# Shaping a minibinder for a MarR family protein

The surface this binder covers is a largely helical face of a MarR family protein from Gammaproteobacteria, where charged residues mingle with small polar and nonpolar ones. The binder is a 76-residue miniprotein.

Target sequence: MSLDRSLMSLQRVLSQAWNRADGDDRYEVLSSNEFDYLLCVYLAEKGSDPDSAEHDDSSHLSALAAEMQVQKSSASVMVNKLEKRGLIERVTCRFDARAQHILLTERGRELFLRTRESVYSTLASSIAERLEPDEYRTLEQILDKVCADQ

Starting binder: SIFSIEEVLLFQRLQREAEEEGFTEWQINKVSGKVYQGMAAAEEADEARGEPATEEEKKARMAALFARYLEEARRQ

The two are predicted to dock like this:
């Protein structure tokens, strides 16, 4: 089996995990693209010192657009949508009134964490169930290497 | 099954504690998979009886399943 066929199969597995998570009518819908934006905001918050928000510009719109590899206008449209949904908020930078930090709201953090658990954590558990420990470690290392330079 | 935020936070704490005890990420993910299955089965049974579990009962159930499967993993 060629690698491109393997990748198509992997994508199908991930799509099914998303379909299962989206099928619960008690659950607010979060698309994979919206999730990816919330993930970027989440990681920027986790990697920053609250007292040093100015010298950590990773929470700014331009940094988000760079991480997502999209034009700033595209990121701005999505940020506006997520803000209207109450999932993120804009906070004026204390050190530069022209700059804004993009942060998760409590509702956004909750939705992000529940979605990560439903889609990615369950899938990781399913994969671990199918692999021997050394195979799991090797897979993780290979994925880290392949995904490191986006 | 979809976990509440309280259940997610408890689950993450149990996983971190297991990591601190020396369990590998692979072991923890395998245990977690069994906990997902047990929680889903219990929820299905509760729904069939028309008796939904309280949040505290779900958290206690999660902790008990995690401890059981973690002990099984230690023996392997």
């Amino acid at each position: 089996m060629s690698l491109d066929r393997s990748l198509m199969s992997l994508q199908r597995v991930l799509s099914q995990a998303w379909n299962r998570a989206d099928g619960d009518d008690r659950y607010e819908v979060l698309s994979s693209n919206e999730f990816d934006y919330l993930l970027c905001v989440y990681l920027a918050e986790k990697g920053s010192d609250p007292d040093s928000a100015e010298h950590d510009d990773s929470s700014h719109l331009s940094a988000l657009a760079a991480e997502m590899q999209v034009q700033k206008s595209s990121a701005s449209v999505m940020v506006n949508k997520l803000e209207k949904r109450g999932l993120i908020e804009r906070v004026t930078c204390r050190f530069d009134a022209r700059a804004q930090h993009i942060l998760l709201t409590e509702r956004g953090r909750e939705l992000f964490l529940r979605t990560r658990e439903s889609v990615y954590s369950t899938l990781a558990s399913s994969i671990a169930e199918r692999l021997e420990p050394d195979e799991y470690r090797t897979l993780e290392q290979i994925l880290d290497k392949v995904c490191a330079d986006q | 099954s979809i976990f509440s935020i309280e259940e997610v936070l408890l689950f993450q704490r149990l996983q971190r504690e297991a990591e601190e005890e020396g369990f590998t990420e692979w072991q923890i993910n395998k245990v977690s998979g069994k906990v997902y299955q047990g929680m889903a089965a219990a929820e299905e049974a509760d729904e069939a009886r028309g008796e939904p579990a309280t949040e505290e009962e779900k958290k206690a159930r999660m902790a008990a399943l995690f401890a059981r499967y973690l002990e099984e993993a230690r023996r392997q």

All structures and outcomes here are computed predictions, untested by experiment. Each mutant is made from the running best, initially the starting binder, and compared with it.

## The second helix near the target's loop

Would one expect W26A/G33T to bind less well than the running best?

Prediction: Yes, weaker binding is expected. Binder W26 lies against target A128, E132, P133 and Y136 and hydrogen-bonds to the backbone of A128 and L131. Alanine removes that ring, while threonine enlarges a position that grazes target S125. The mutant has no reliable placement, and the mutations' effects cannot be separated.

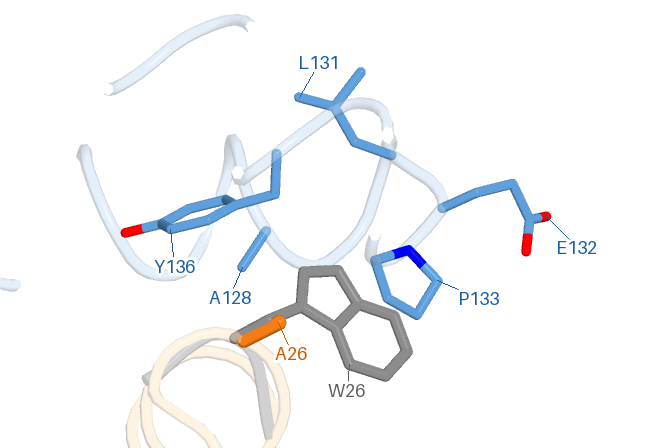
W26A overlaid on the earlier pose, with the old side chain gray, the new one orange, and target residues including A128 and Y136 blue. Throughout, dashed lines are the polar contacts of just the one model drawn; the text goes by what most predictions agree on, which may be fewer bonds.

Is W26M worth making?

Prediction: Probably not; binding is predicted to fall. Methionine is hydrophobic but lacks tryptophan's flat ring and NH donor. No convincing complex emerges, suggesting that hydrophobicity alone is insufficient here.

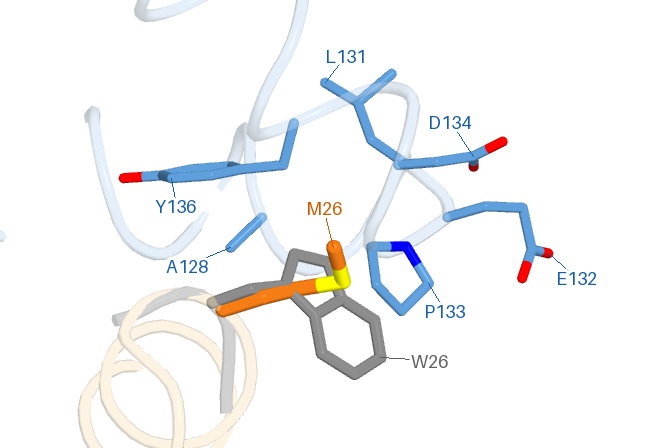
W26M overlaid on the earlier pose, near target L131, P133 and Y136.

Would W26R be a step backward?

Prediction: Yes, modelled binding worsens, and the placement is uncertain. Arginine can donate hydrogen bonds, but its flexible, charged chain probably replaces the ring poorly against target P133 and Y136. The starting binder remains the running best.

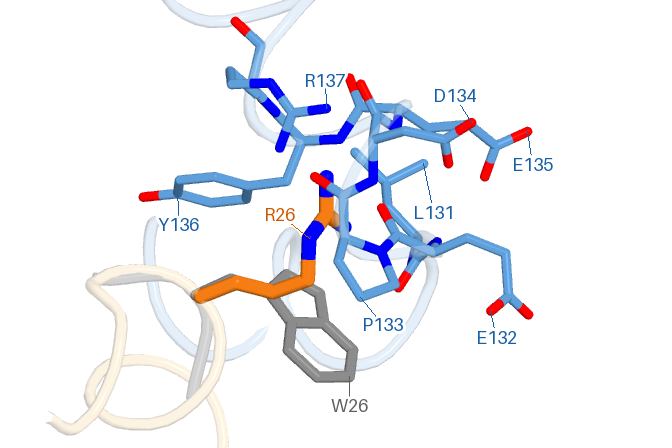
W26R overlaid on the earlier pose, near target E132, P133 and Y136.

## The opening loop and the two contact helices

Is I2N/K30R a tighter or looser binder than the running best?

Prediction: Tighter, as modelled. Binder N2 keeps isoleucine's packing against target D24 and Y27, and its amide adds hydrogen bonds to D24 and S118. Binder R30 rests on target A128 and E129 as lysine does, but also hydrogen-bonds to their backbone. Binder I5 and V8 gain packing too. Either mutation could be responsible, and both are carried forward.

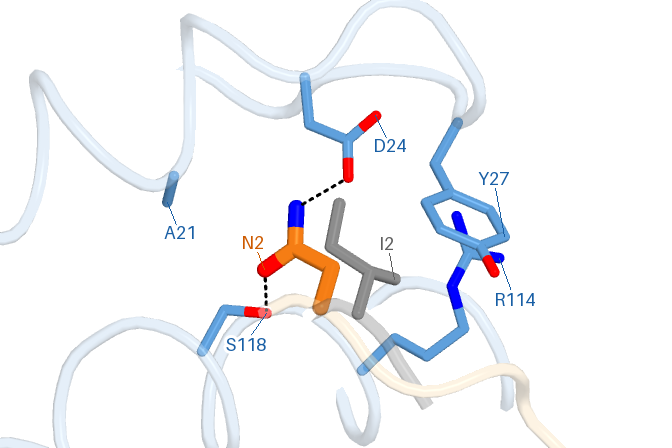
I2N beside target D24, Y27 and S118.

What's the binding verdict on N2S/S4G?

Prediction: No real change is expected. Serine at binder position 2 keeps the hydrogen bond to target D24 and the packing on Y27, so the lost bond to S118 seems dispensable. Position 4 only brushes the target either way. Neither mutation is kept.

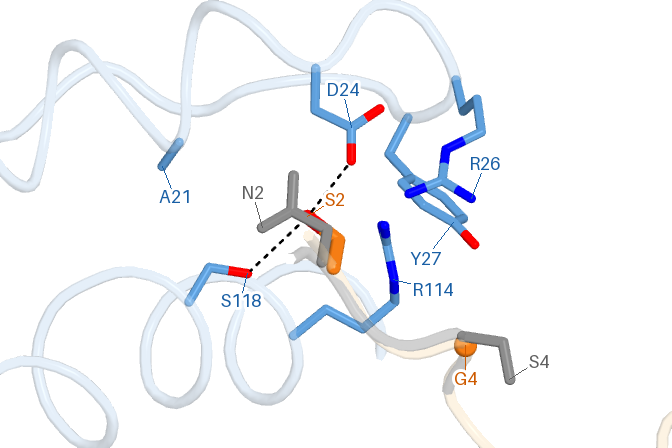
N2S/S4G near target D24, Y27, R114 and S118.

Does W26Y gain or lose affinity?

Prediction: Neither; computed affinity is about the same. Tyrosine covers the same patch and keeps the hydrogen bond to target L131's backbone, though not A128's, while binder E25 gains one to target Y136. An aromatic ring bearing a donor appears sufficient. Tryptophan stays.

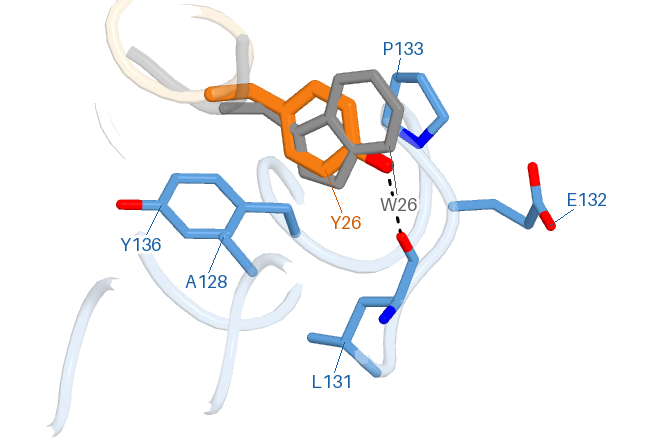
W26Y against target A128, L131, P133 and Y136.

Would one expect F3H/Q12I to bind less well than the running best?

Prediction: Yes, weaker binding is anticipated. Binder F3 leans on target E117, while binder Q12 skims target L113 and R116. Histidine is smaller and more polar than phenylalanine, and isoleucine replaces an amide with branched hydrocarbon. Without a trustworthy structure, the cause remains open.

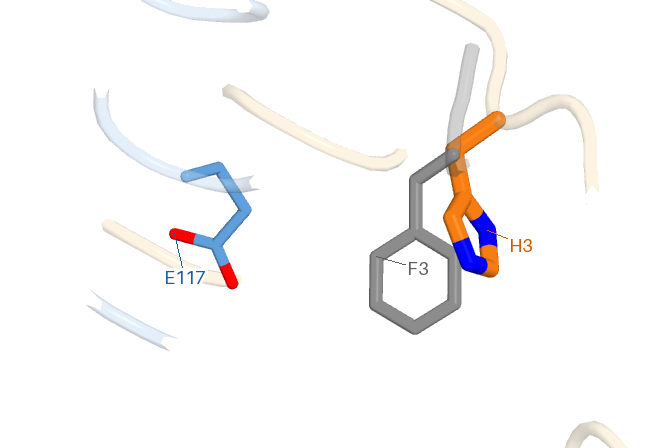
F3H beside target E117.

Is W26R worth making with I2N/K30R in place?

Prediction: Probably not; binding is predicted to fall sharply, with no dependable pose. Losing the ring that lies across target A128, P133 and Y136 again seems costly.

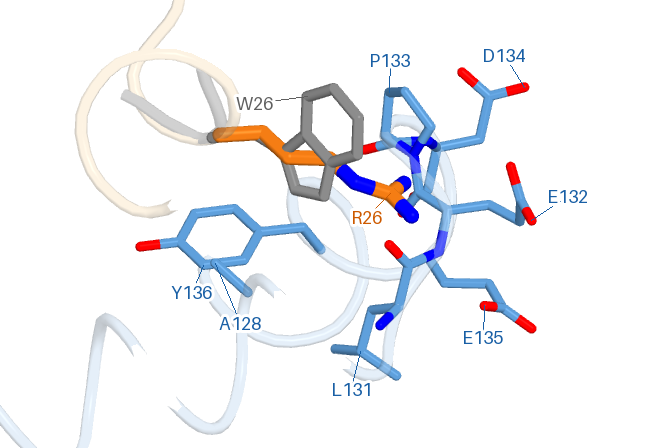
W26R overlaid on the earlier pose, near target A128, E132 and Y136.

Would S4T be a step backward?

Prediction: No, modelled binding stands still. Threonine adds a methyl group but, like serine, scarcely reaches target Y27 and R114. Binder N2 loses its hydrogen bond to target S118 without evident cost. Serine stays.

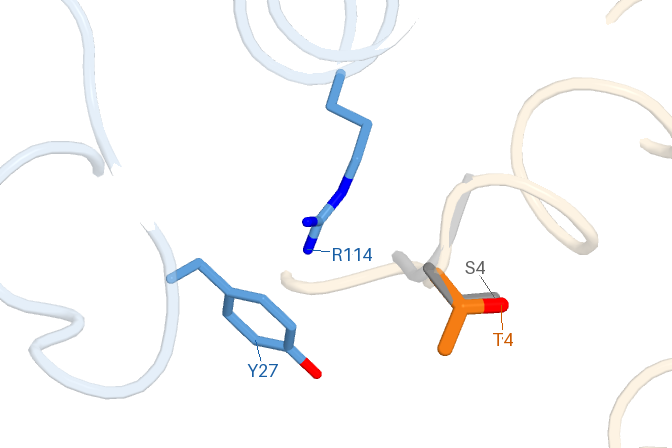
S4T near target Y27 and R114.

Is V8E a tighter or looser binder than the running best?

Prediction: Far looser, as modelled, and without a reliable placement. Binder V8 nestles against target L113, R114 and E117. Glutamate probably forces a charge into this snug site, close to the like charge of E117.

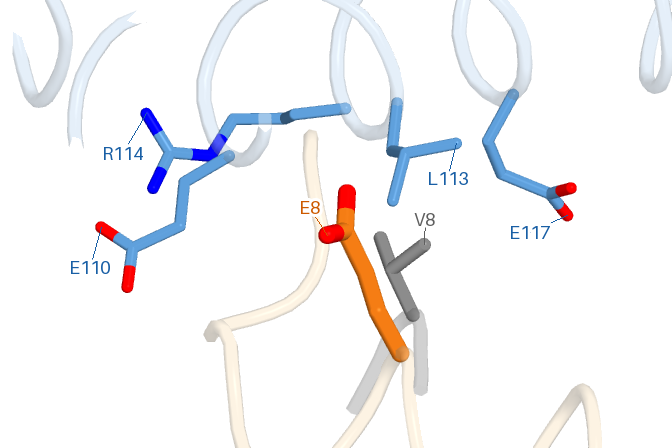
V8E among target E110, L113, R114 and E117.

What's the binding verdict on R30N?

Prediction: Unfavorable, with much weaker binding expected. Binder R30 reaches the backbone of target A128 and E129. Asparagine is probably too short to reproduce that packing and hydrogen bonding, although no firm pose confirms this.

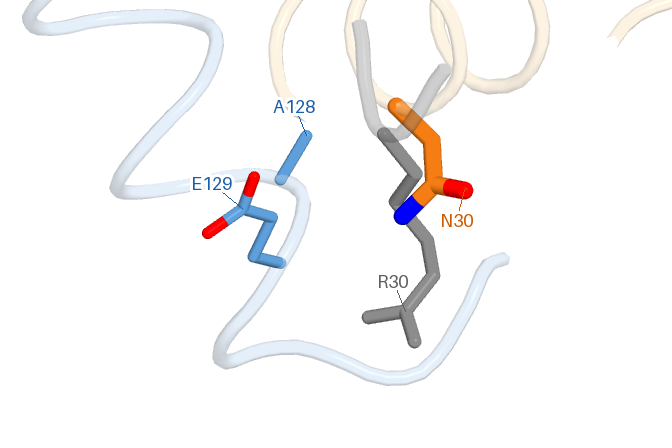
R30N beside target A128 and E129.

Does Q12N gain or lose affinity?

Prediction: Neither; computed affinity holds. The shorter amide stays on the fringe, grazing target R116 and E117 instead of L113 and R116. Binder N2 loses its hydrogen bonds and shifts its packing from target Y27 to target R26. The mutation is not kept.

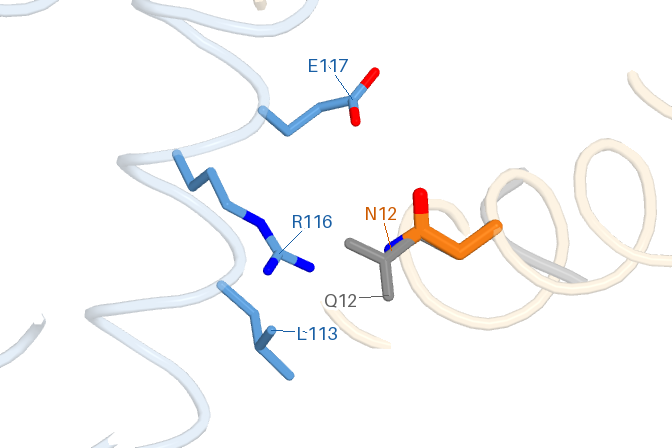
Q12N near target L113, R116 and E117.

Would one expect F3Y to bind less well than the running best?

Prediction: Yes, weaker binding is expected. With a hydroxyl added, the ring leaves target E117 and only skims Y27 and R114, while binder V8 loses contact with target L113. The larger, more polar ring may unsettle this end of the interface.

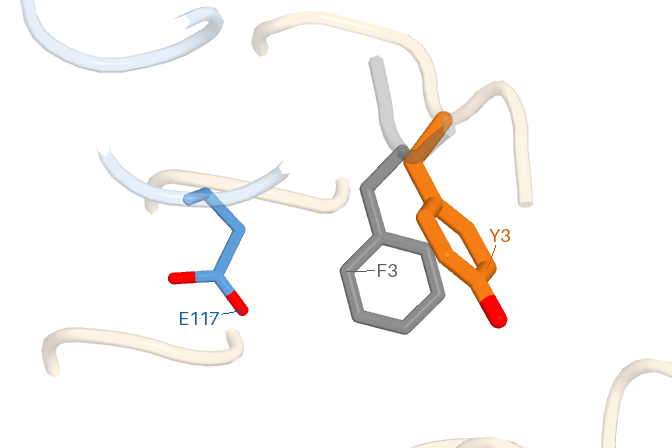
F3Y beside target E117.

## Along the target's central helical face

Is N29K worth making?

Prediction: Probably, yes; a large gain in binding is predicted. Lysine preserves asparagine's packing on target A124 and backbone hydrogen bond to S125, but drops the bond to Y136. Binder N2 and R30 also lose hydrogen bonds, so the contacts do not explain the gain. Positive charge may suit this glutamate-rich surface. N29K joins the running best.

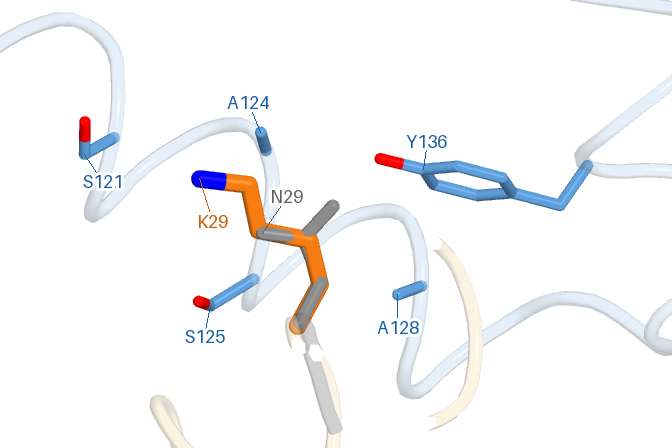
N29K near target A124, S125 and Y136.

Would F11Y be a step backward?

Prediction: Yes, modelled binding worsens greatly. Either ring rests on target E117. Elsewhere, binder F3 and I5 lose contacts with target R114, and binder Y36 leaves target S121, although binder K29 and R30 gain hydrogen bonds. The hydroxyl may shift how the binder sits, but the local contact does not explain the loss.

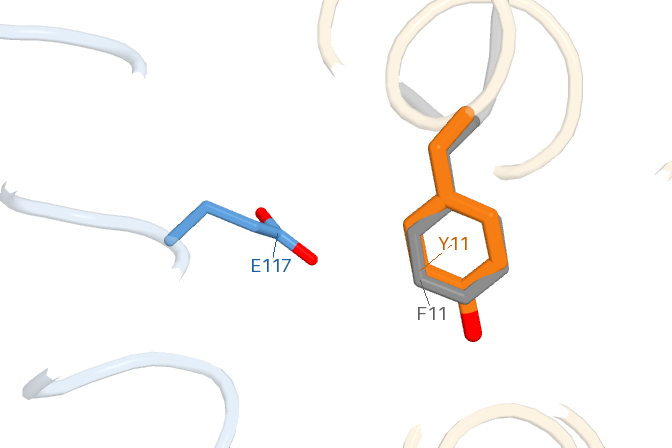
F11Y against target E117.

Is Y36R a tighter or looser binder than the running best?

Prediction: Tighter, as modelled. Tyrosine hydrogen-bonds to target E117 and lies along S121, T122 and S125. Arginine forms a salt bridge with E117, still packs against S121 and T122, and hydrogen-bonds to T122 and S125. Its charged, donor-rich tip seems well matched to this carboxylate and its polar neighbors. Y36R is carried forward.

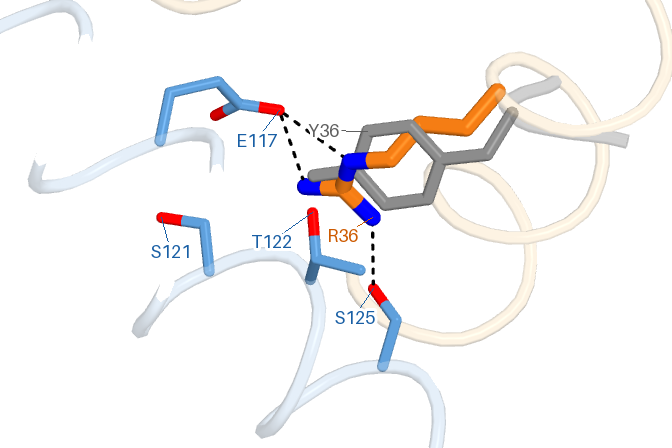
Y36R among target E117, S121, T122 and S125.

## The ends of the interface and beyond

What's the binding verdict on S1D/W26F?

Prediction: Unfavorable, with weaker binding expected. Phenylalanine covers tryptophan's patch but cannot hydrogen-bond to the backbone of target A128 or L131. Binder R30 also loses its bond to target E129. Position 1 stays peripheral, though aspartate brings a negative charge near target D24. Either mutation could contribute.

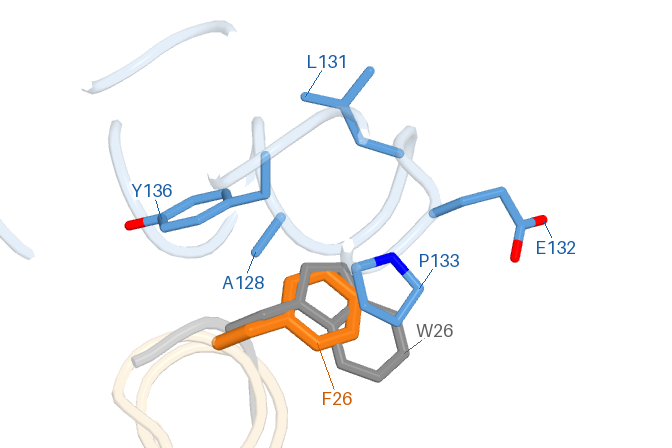
W26F against target A128, L131, P133 and Y136.

Does E47R gain or lose affinity?

Prediction: Neither; computed affinity is essentially unchanged. This position on the binder's second helix makes no lasting target contact with either charge, though binder K29 gains packing on target S125. Glutamate stays.

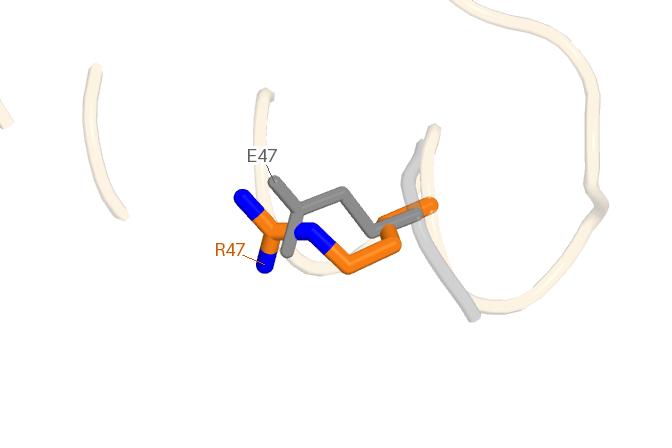
E47R, with no target residue close enough to draw.

Would one expect A48E to bind less well than the running best?

Prediction: No, comparable binding is anticipated. Neither alanine nor glutamate engages the target steadily, which probably explains the indifference. Alanine stays.

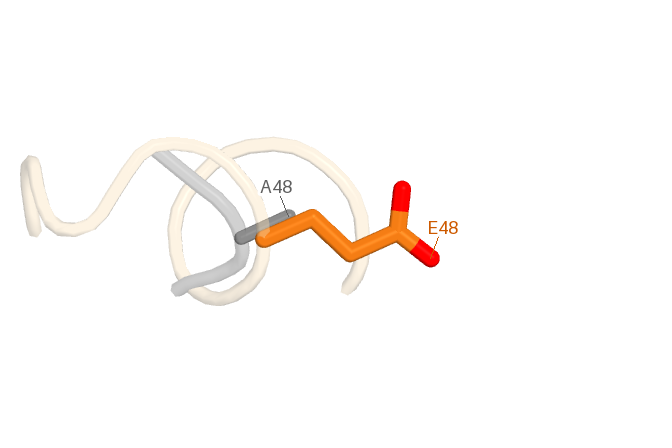
A48E, with no target residue nearby.

## The whole interface

The best design overall carries I2N/N29K/K30R/Y36R and is predicted to bind far better than the start, with a confidently modelled interface.

Final binder: SNFSIEEVLLFQRLQREAEEEGFTEWQIKRVSGKVRQGMAAAEEADEARGEPATEEEKKARMAALFARYLEEARRQ

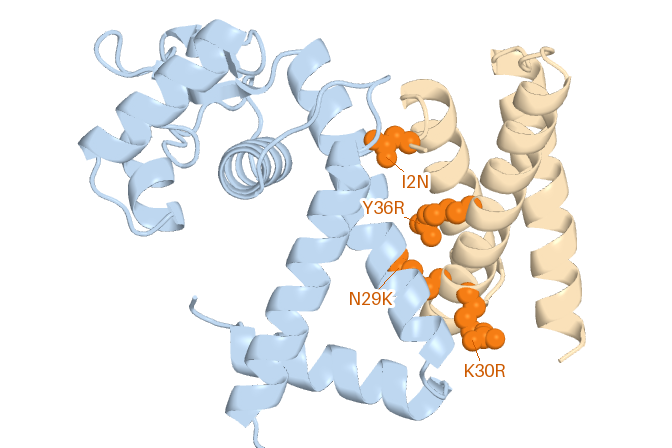
The final complex, with the target pale blue, the binder pale orange and the side chains that differ from the start as orange spheres.

On the binder's second helix, the predictions favor an aromatic hydrogen-bond donor, tryptophan or tyrosine, at position 26. They also favor long, positive side chains: lysine at 29 near target A124, arginine at 30 reaching the backbone of target E129, and arginine at 36 pairing with target E117.

Toward the binder's N-terminus, they favor nonpolar packing by F3, V8 and F11. Binder I5 also packs there but is never varied. Position 2 accepts asparagine or serine, and positions 4, 12, 47 and 48 tolerate the single mutations tried.

The predictions argue against nonaromatic residues at 26, glutamate at 8, shortening position 30 to asparagine, and adding a hydroxyl to the rings at 3 or 11.